# Substitutions in a minibinder against ribosomal silencing factor RsfS

Target, bacterial RsfS: MRENLAEAIQTNQAATEICSSILNSCKDAKGQDLKLLSISEISDVADYFVIVSGRSDRQVQGIANRILEDLAIRGIKPFSLEGLEKGHWVLMDFGDIVVHVFYEPQREYYDLEGLWAKAPRVAL

Starting binder: MKELKEKLIDLLEKEHGVKLTDEERKKLKYIIDRHMSLFMGRMKRHGGDEDEEDKRKKLIRELKSFMERFLAQVKKKRKDEDEDEEEEDEDDD

Co-folded model of the target and the binder:
């Protein structure tokens, strides 16, 4: 009983810490149009999507690297990382939270926000 | 998985009465590939004792739901474009 409560608290705390770190990293790296989507009621793929833009492939890489660096201080690594080398659409899988860092034209082209239109947006 | 995606797209096109362009189909497949990578990873972490068949059923269900959202989006965009093209199509016939 007590062990189960501690696991639940740690899981919630870890997810909160990861999400907060990611959002702060995006803001510190001057990410554009930062959005937080609540996915859990619609799909089992994640609990939240963080979507953010960079104005260039280099800024996209900079945002992604900032997220990685800040979470590494907390001992947190993604389960997978895709797209960093090109800086067009970086996908960072932290489990319950997934980060999409887009070069602006690519964000418009793929329009994930439209595909997840029914997902509640979380006020930032 | 590649053959399943193509067959499912074809079936849903027929069911929903829409034919995707080559560009739309490529876009859908790319988005699906990245989304399914996330989904598969999460099932491994959370679905420890689940049967492989049960995992496949969940995957197919997720794929279908995602593709239907994409098809609905395409249909909506074409409906808006058809209103504009009705004025232009008067000249094309």
């Amino acid at each position: 009983m007590r062990e189960n409560l501690a696991e639940a608290i740690q899981t919630n705390q870890a997810a909160t810490e990861i999400c907060s770190s990611i959002l702060n990293s995006c803001k510190d790296a001057k990410g554009q149009d930062l959005k937080l989507l609540s996915i859990s009621e619609i799909s089992d793929v994640a609990d939240y999507f963080v979507i953010v833009s960079g104005r260039s492939d280099r800024q996209v890489q900079g945002i992604a690297n900032r997220i990685l660096e800040d979470l590494a201080i907390r001992g947190i690594k993604p389960f997978s990382l895709e797209g960093l080398e090109k800086g067009h659409w970086v996908l960072m899988d932290f489990g319950d939270i997934v980060v999409h860092v887009f070069y602006e034209p690519q964000r418009e082209y793929y329009d994930l926000e439209g595909l997840w239109a029914k997902a509640p947006r979380v006020a930032l | 998985m590649k053959e399943l995606k193509e067959k499912l797209i074809d079936l849903l096109e027929k069911e929903h009465g829409v034919k995707l362009t080559d560009e739309e189909r490529k876009k859908l497949k790319y988005i699906i590939d990245r989304h399914m990578s996330l989904f598969m990873g999460r099932m491994k972490r959370h679905g420890g004792d689940e049967d492989e068949e049960d995992k496949r059923k969940k995957l197919i269900r997720e794929l279908k739901s995602f593709m239907e959202r994409f098809l609905a989006q395409v249909k909506k965009k074409r409906k808006d474009e058809d209103e504009d093209e009705e004025e232009e199509d008067e000249d094309d016939d």

All structures and binding outcomes here are computed predictions, not measurements.

## Leu38→Asp + Arg69→Phe

How does this mutant compare with the parent sequence, the best binder so far?

Result: Predicted binding is far weaker, and no reliable pose emerges. In the parent, binder Leu38 in helix 2 lies against target Val45, Leu91, Asp93 and Val98, while binder Arg69 in helix 3 rests on target Trp116. A negative charge probably suits that largely nonpolar patch poorly, though neither substitution is tested alone.

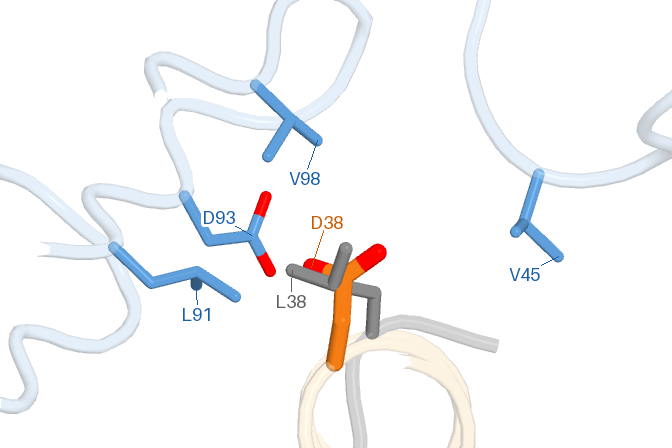
Leu38→Asp near target Val45, Leu91, Asp93 and Val98, with the old side chain gray, the new one orange and target residues blue. Throughout, dashed lines are the polar contacts of just the one model drawn; a bond that most other predictions lack is treated as absent in the text.

## Phe39→Met + Arg45→Leu

What follows from these substitutions in helix 2?

Result: Predicted binding is essentially unchanged, so the parent stays. Binder Met39 keeps phenylalanine's contact with target Val45 but not Asp44. Binder Leu45 gives up arginine's packing on target Phe79 and its salt bridge to Asp93, suggesting that these are dispensable here.

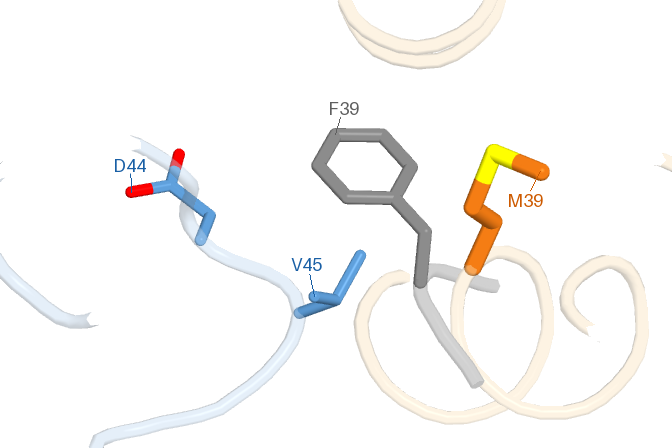
Phe39→Met beside target Asp44 and Val45.

## Arg34→Tyr + Ser37→Arg

What happens when these helix 2 neighbours change together?

Result: Predicted affinity holds about level, and the parent stays. Binder Tyr34 still lies against target Trp89 and Leu91 but lacks arginine's backbone hydrogen bonds and salt bridge to target Glu82. Binder Arg37 replaces serine's hydrogen bond to Glu82 with a salt bridge, which may compensate.

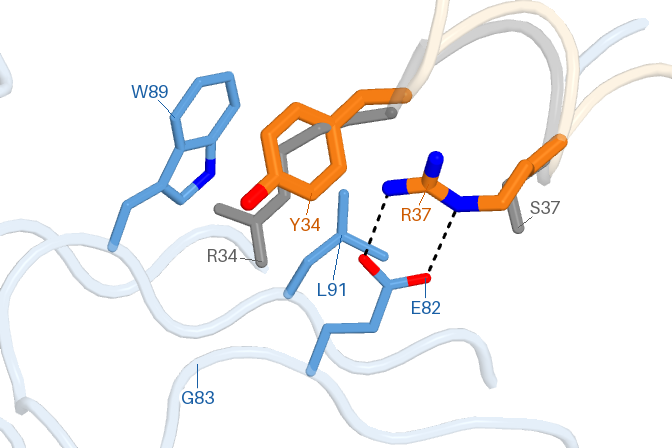
Arg34→Tyr + Ser37→Arg near target Glu82, Trp89 and Leu91.

## His35→Tyr + Arg42→Asn

How does helix 2 respond to this pair?

Result: The mutant is inferior by the score. Binder Tyr35 preserves packing on target Val45 and Trp116 and adds a hydrogen bond to Ser43. Binder Asn42 still bonds to the backbone of target Asp44, but loses arginine's salt bridges to Asp47 and Asp96. Removing positive charge from these acidic loops plausibly explains the decline.

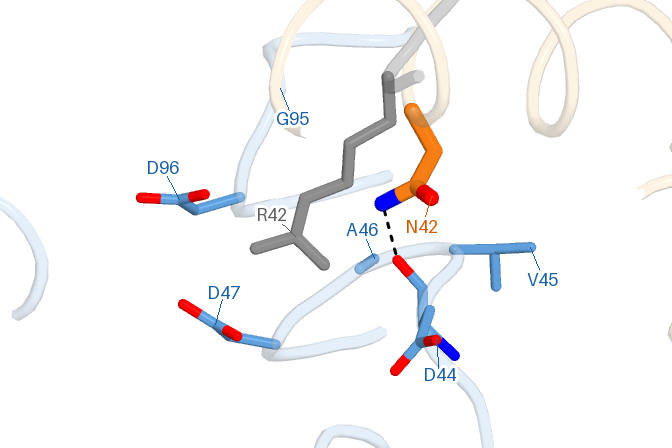
Arg42→Asn near target Asp44, Asp47 and Asp96.

## Ile31→Leu + Arg69→Gln

What comes of changing helices 2 and 3 this way?

Result: Predicted affinity rises, and this mutant becomes the parent sequence. Binder Leu31 meets target Trp89 and Tyr110, as isoleucine does. Binder Gln69 retains contact with target Trp116 and now also touches Leu115, hydrogen-bonding to its backbone. The amide may fit this spot better than arginine, although leucine's shape could also contribute.

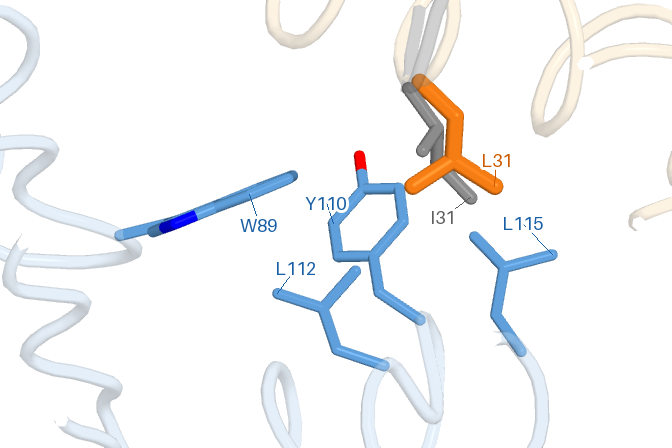
Ile31→Leu near target Trp89, Tyr110, Leu112 and Leu115.

## Phe39→Arg + Arg45→Gln

What is the effect of moving an arginine along helix 2?

Result: Predicted binding is greatly reduced. Binder Arg39 trades packing on target Val45 for a salt bridge to Asp44. Binder Gln45 still touches target Phe79 but loses the bridge to Asp93, and binder Gln69 loses its backbone hydrogen bond. Since the earlier Leu45 mutant tolerates losing that bridge, a charge in place of nonpolar residue 39 is the likelier cause.

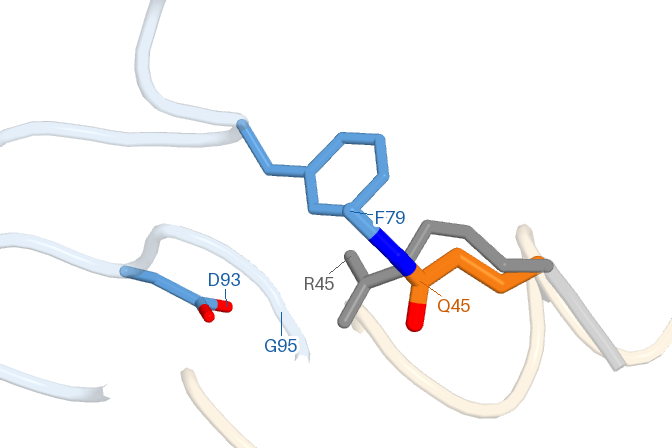
Arg45→Gln near target Phe79, Asp93 and Gly95.

## His35→Phe + Gln73→His

How do these rings in helices 2 and 3 fare?

Result: Predicted affinity falls. Binder Phe35 leaves target Val45, keeps Trp116 and reaches Phe49, Trp89, His100 and Leu112. Binder His73 retains a hydrogen bond to target Asp111 but loses glutamine's bond to its backbone, and binder Lys77 loses its salt bridge to the same residue. These polar losses may outweigh the wider packing, or the larger ring at 35 may fit poorly.

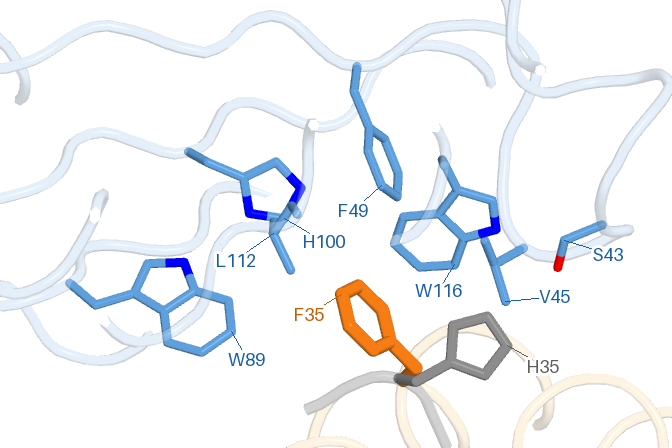
His35→Phe among target Val45, Phe49, Trp89, His100, Leu112 and Trp116.

## Lys14→Glu + Thr21→Ser

Do substitutions in helix 1 and the following loop matter?

Result: The mutant is comparable by the score and is not carried forward. Neither binder position touches the target consistently, before or after, which probably explains why even a charge reversal has little effect.

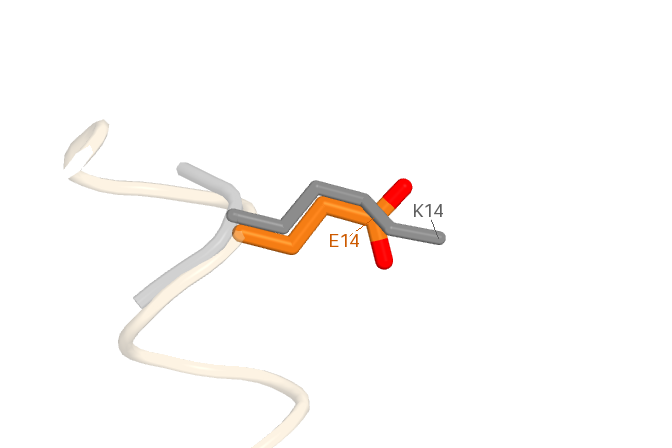
Lys14→Glu, with no target residue close enough to show.

## Ser37→Arg + Gln73→Tyr

How does Arg37 fare alongside a substitution in helix 3?

Result: Predicted binding is stronger, making this mutant the parent sequence. Binder Arg37 again upgrades a hydrogen bond with target Glu82 to a salt bridge. Binder Tyr73 loses glutamine's backbone bond to target Asp111 but still bonds to its side chain, and lies against Asp111, Gly114 and Leu115. Charge pairing and a broad ring with a polar tip could both help; their shares are unresolved.

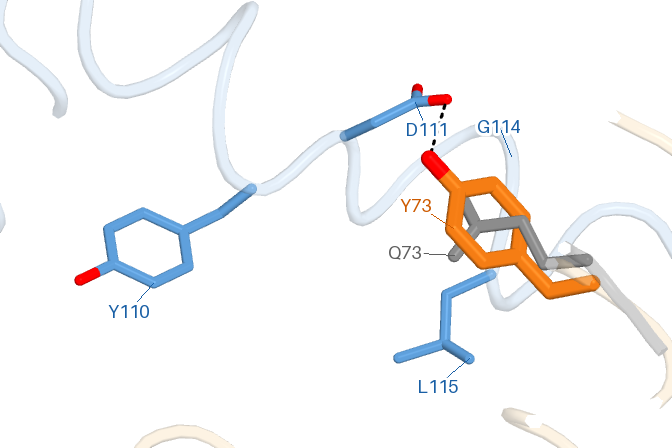
Gln73→Tyr near target Asp111, Gly114 and Leu115.

## Thr21→Ala + Asp82→Gly

What do smaller residues in the loop and helix 3 do?

Result: Predicted binding is about the same, so the parent stays. Old and new residues alike make no lasting contact with the target.

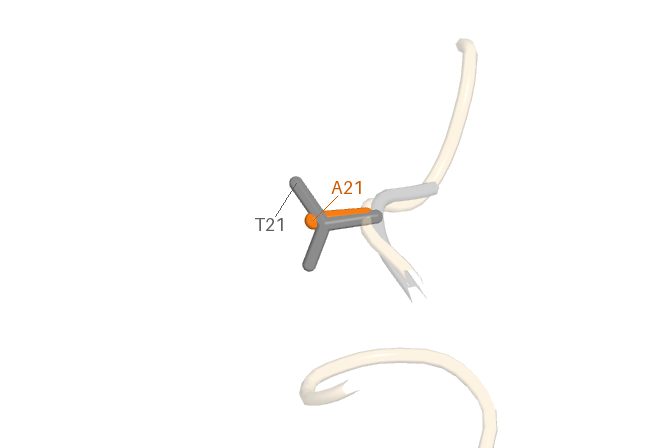
Thr21→Ala, with no target residue within drawing range.

## Asp33→Ala + Glu53→Ala

What follows from removing negative charges in helices 2 and 3?

Result: Predicted affinity barely moves, and the parent is retained. Neither these binder acids nor the alanines engage the target steadily, so the charges seem unimportant to the interface.

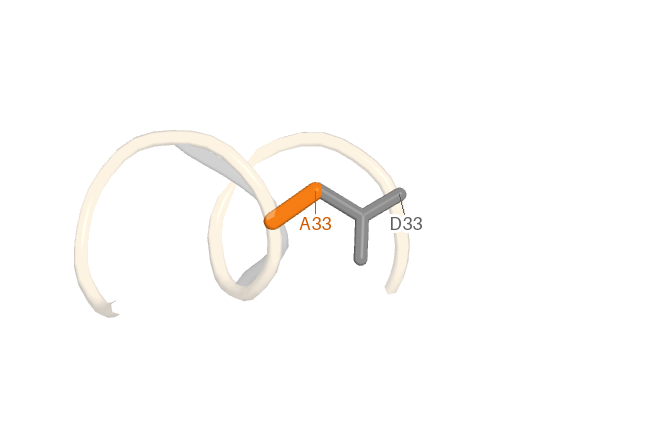
Asp33→Ala, with no target residue nearby.

## Lys27→Tyr + Phe66→Met

What happens when helix 2 gains a ring and helix 3 loses one?

Result: The mutant is far inferior by the score. Binder Lys27 lies along target Tyr109 and Tyr110, bonding to the backbone of Tyr109; tyrosine engages only Tyr110, through packing and a backbone bond. Binder Met66 loses phenylalanine's hold on target Leu115 and Trp116, and binder Leu31 slips off target Tyr110. Lost nonpolar contact probably matters, but either substitution could be responsible.

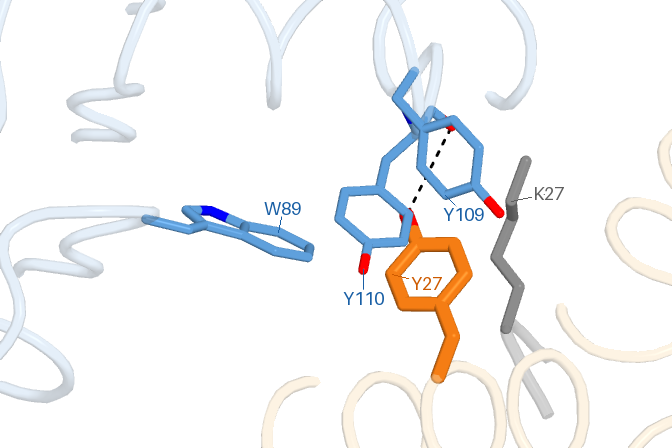
Lys27→Tyr near target Trp89, Tyr109 and Tyr110.

## Met40→Leu + Glu83→Ile

How do branched side chains fare at these sites in helices 2 and 3?

Result: Predicted binding is effectively unchanged, leaving the parent in place. Neither binder position has a persistent target partner in either form.

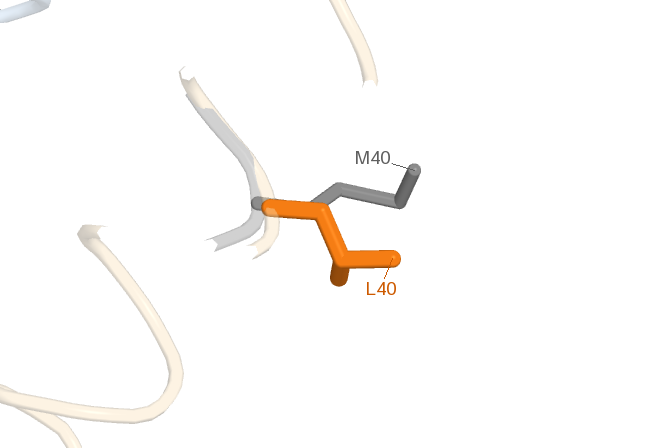
Met40→Leu, with no target residue close enough to draw.

## Phe39→Met + Tyr73→Ile

What comes of replacing these aromatic residues?

Result: Predicted binding is weaker. Binder Met39 contacts target Val45, which phenylalanine only grazes in this parent. Binder Ile73 still meets target Gly114 and Leu115 but loses both packing and hydrogen bonding with Asp111. Binder Gln69 also leaves target Trp116 and shifts its backbone bond from Leu115 to Gly114. Because Met39 is tolerated in an earlier mutant, losing the tyrosine is the likelier cause.

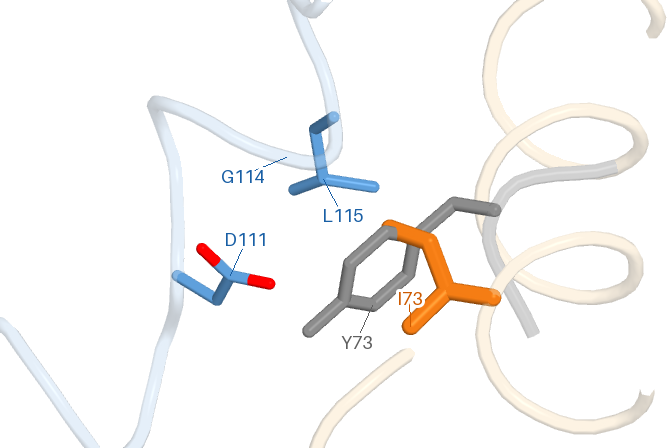
Tyr73→Ile beside target Asp111, Gly114 and Leu115.

## Met43→Leu + Lys75→Arg

Do conservative substitutions in helices 2 and 3 matter?

Result: The mutant is about level by the score, and the parent stays. Both binder positions remain without steady target contact.

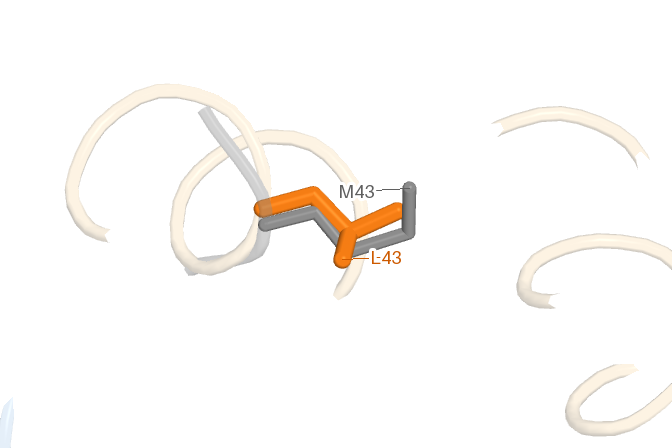
Met43→Leu, with no target residue in range.

## Leu4→Met + Arg34→Pro

What does a proline in helix 2 do, alongside methionine in helix 1?

Result: Predicted affinity is about unchanged, and the parent stays. Binder position 4 has no lasting target contact. Binder Pro34 merely brushes target Glu82, Trp89 and Leu91, losing arginine's salt bridge and backbone hydrogen bond. Proline also tends to disrupt helices, so this tolerance is surprising, though binder Arg37 may supply enough pairing with target Glu82.

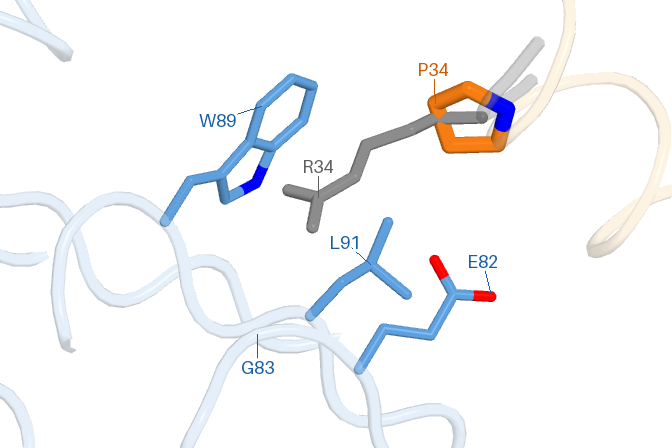
Arg34→Pro near target Glu82, Trp89 and Leu91.

## What the predictions favor against RsfS

The best design carries Ile31→Leu + Ser37→Arg + Arg69→Gln + Gln73→Tyr. Its predicted binding is far stronger than the starting binder's, and its interface is modelled with confidence.

Final binder: MKELKEKLIDLLEKEHGVKLTDEERKKLKYLIDRHMRLFMGRMKRHGGDEDEEDKRKKLIRELKSFMEQFLAYVKKKRKDEDEDEEEEDEDDD

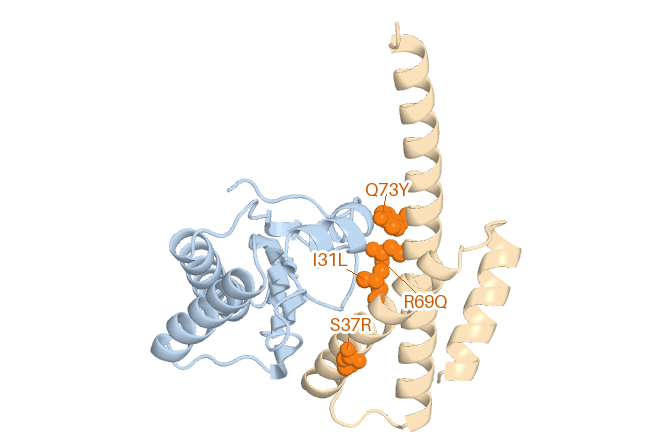
The final complex, with the target pale blue, the binder pale orange and side chains that differ from the start as orange spheres.

Binder helices 2 and 3 carry the interface. Since substitutions come in pairs, preferences at single positions are inferences.

In helix 2, the predictions favor nonpolar packing: Leu31, beside the unvaried Tyr30, against target Trp89 and Tyr110, and Leu38 against target Val45, Leu91 and Val98. They favor keeping binder Lys27 along target Tyr109 and Tyr110, and His35 against target Val45 and Trp116. Arginine suits binder position 37, facing target Glu82, and position 42, facing target Asp47 and Asp96. Binder positions 34 and 45 appear more tolerant, despite their salt bridges.

In helix 3, they favor binder Phe66 against target Leu115 and Trp116, with the unvaried Phe70 also on Leu115. Binder Gln69 offers an amide to the backbone of target Leu115, and Tyr73 combines packing with a hydrogen bond to target Asp111.

The predictions argue against charges at binder positions 38 and 39, larger rings at 35, losing the charge at 42, histidine or isoleucine at 73, and Tyr27 combined with Met66. Substitutions away from the interface offer little predicted gain.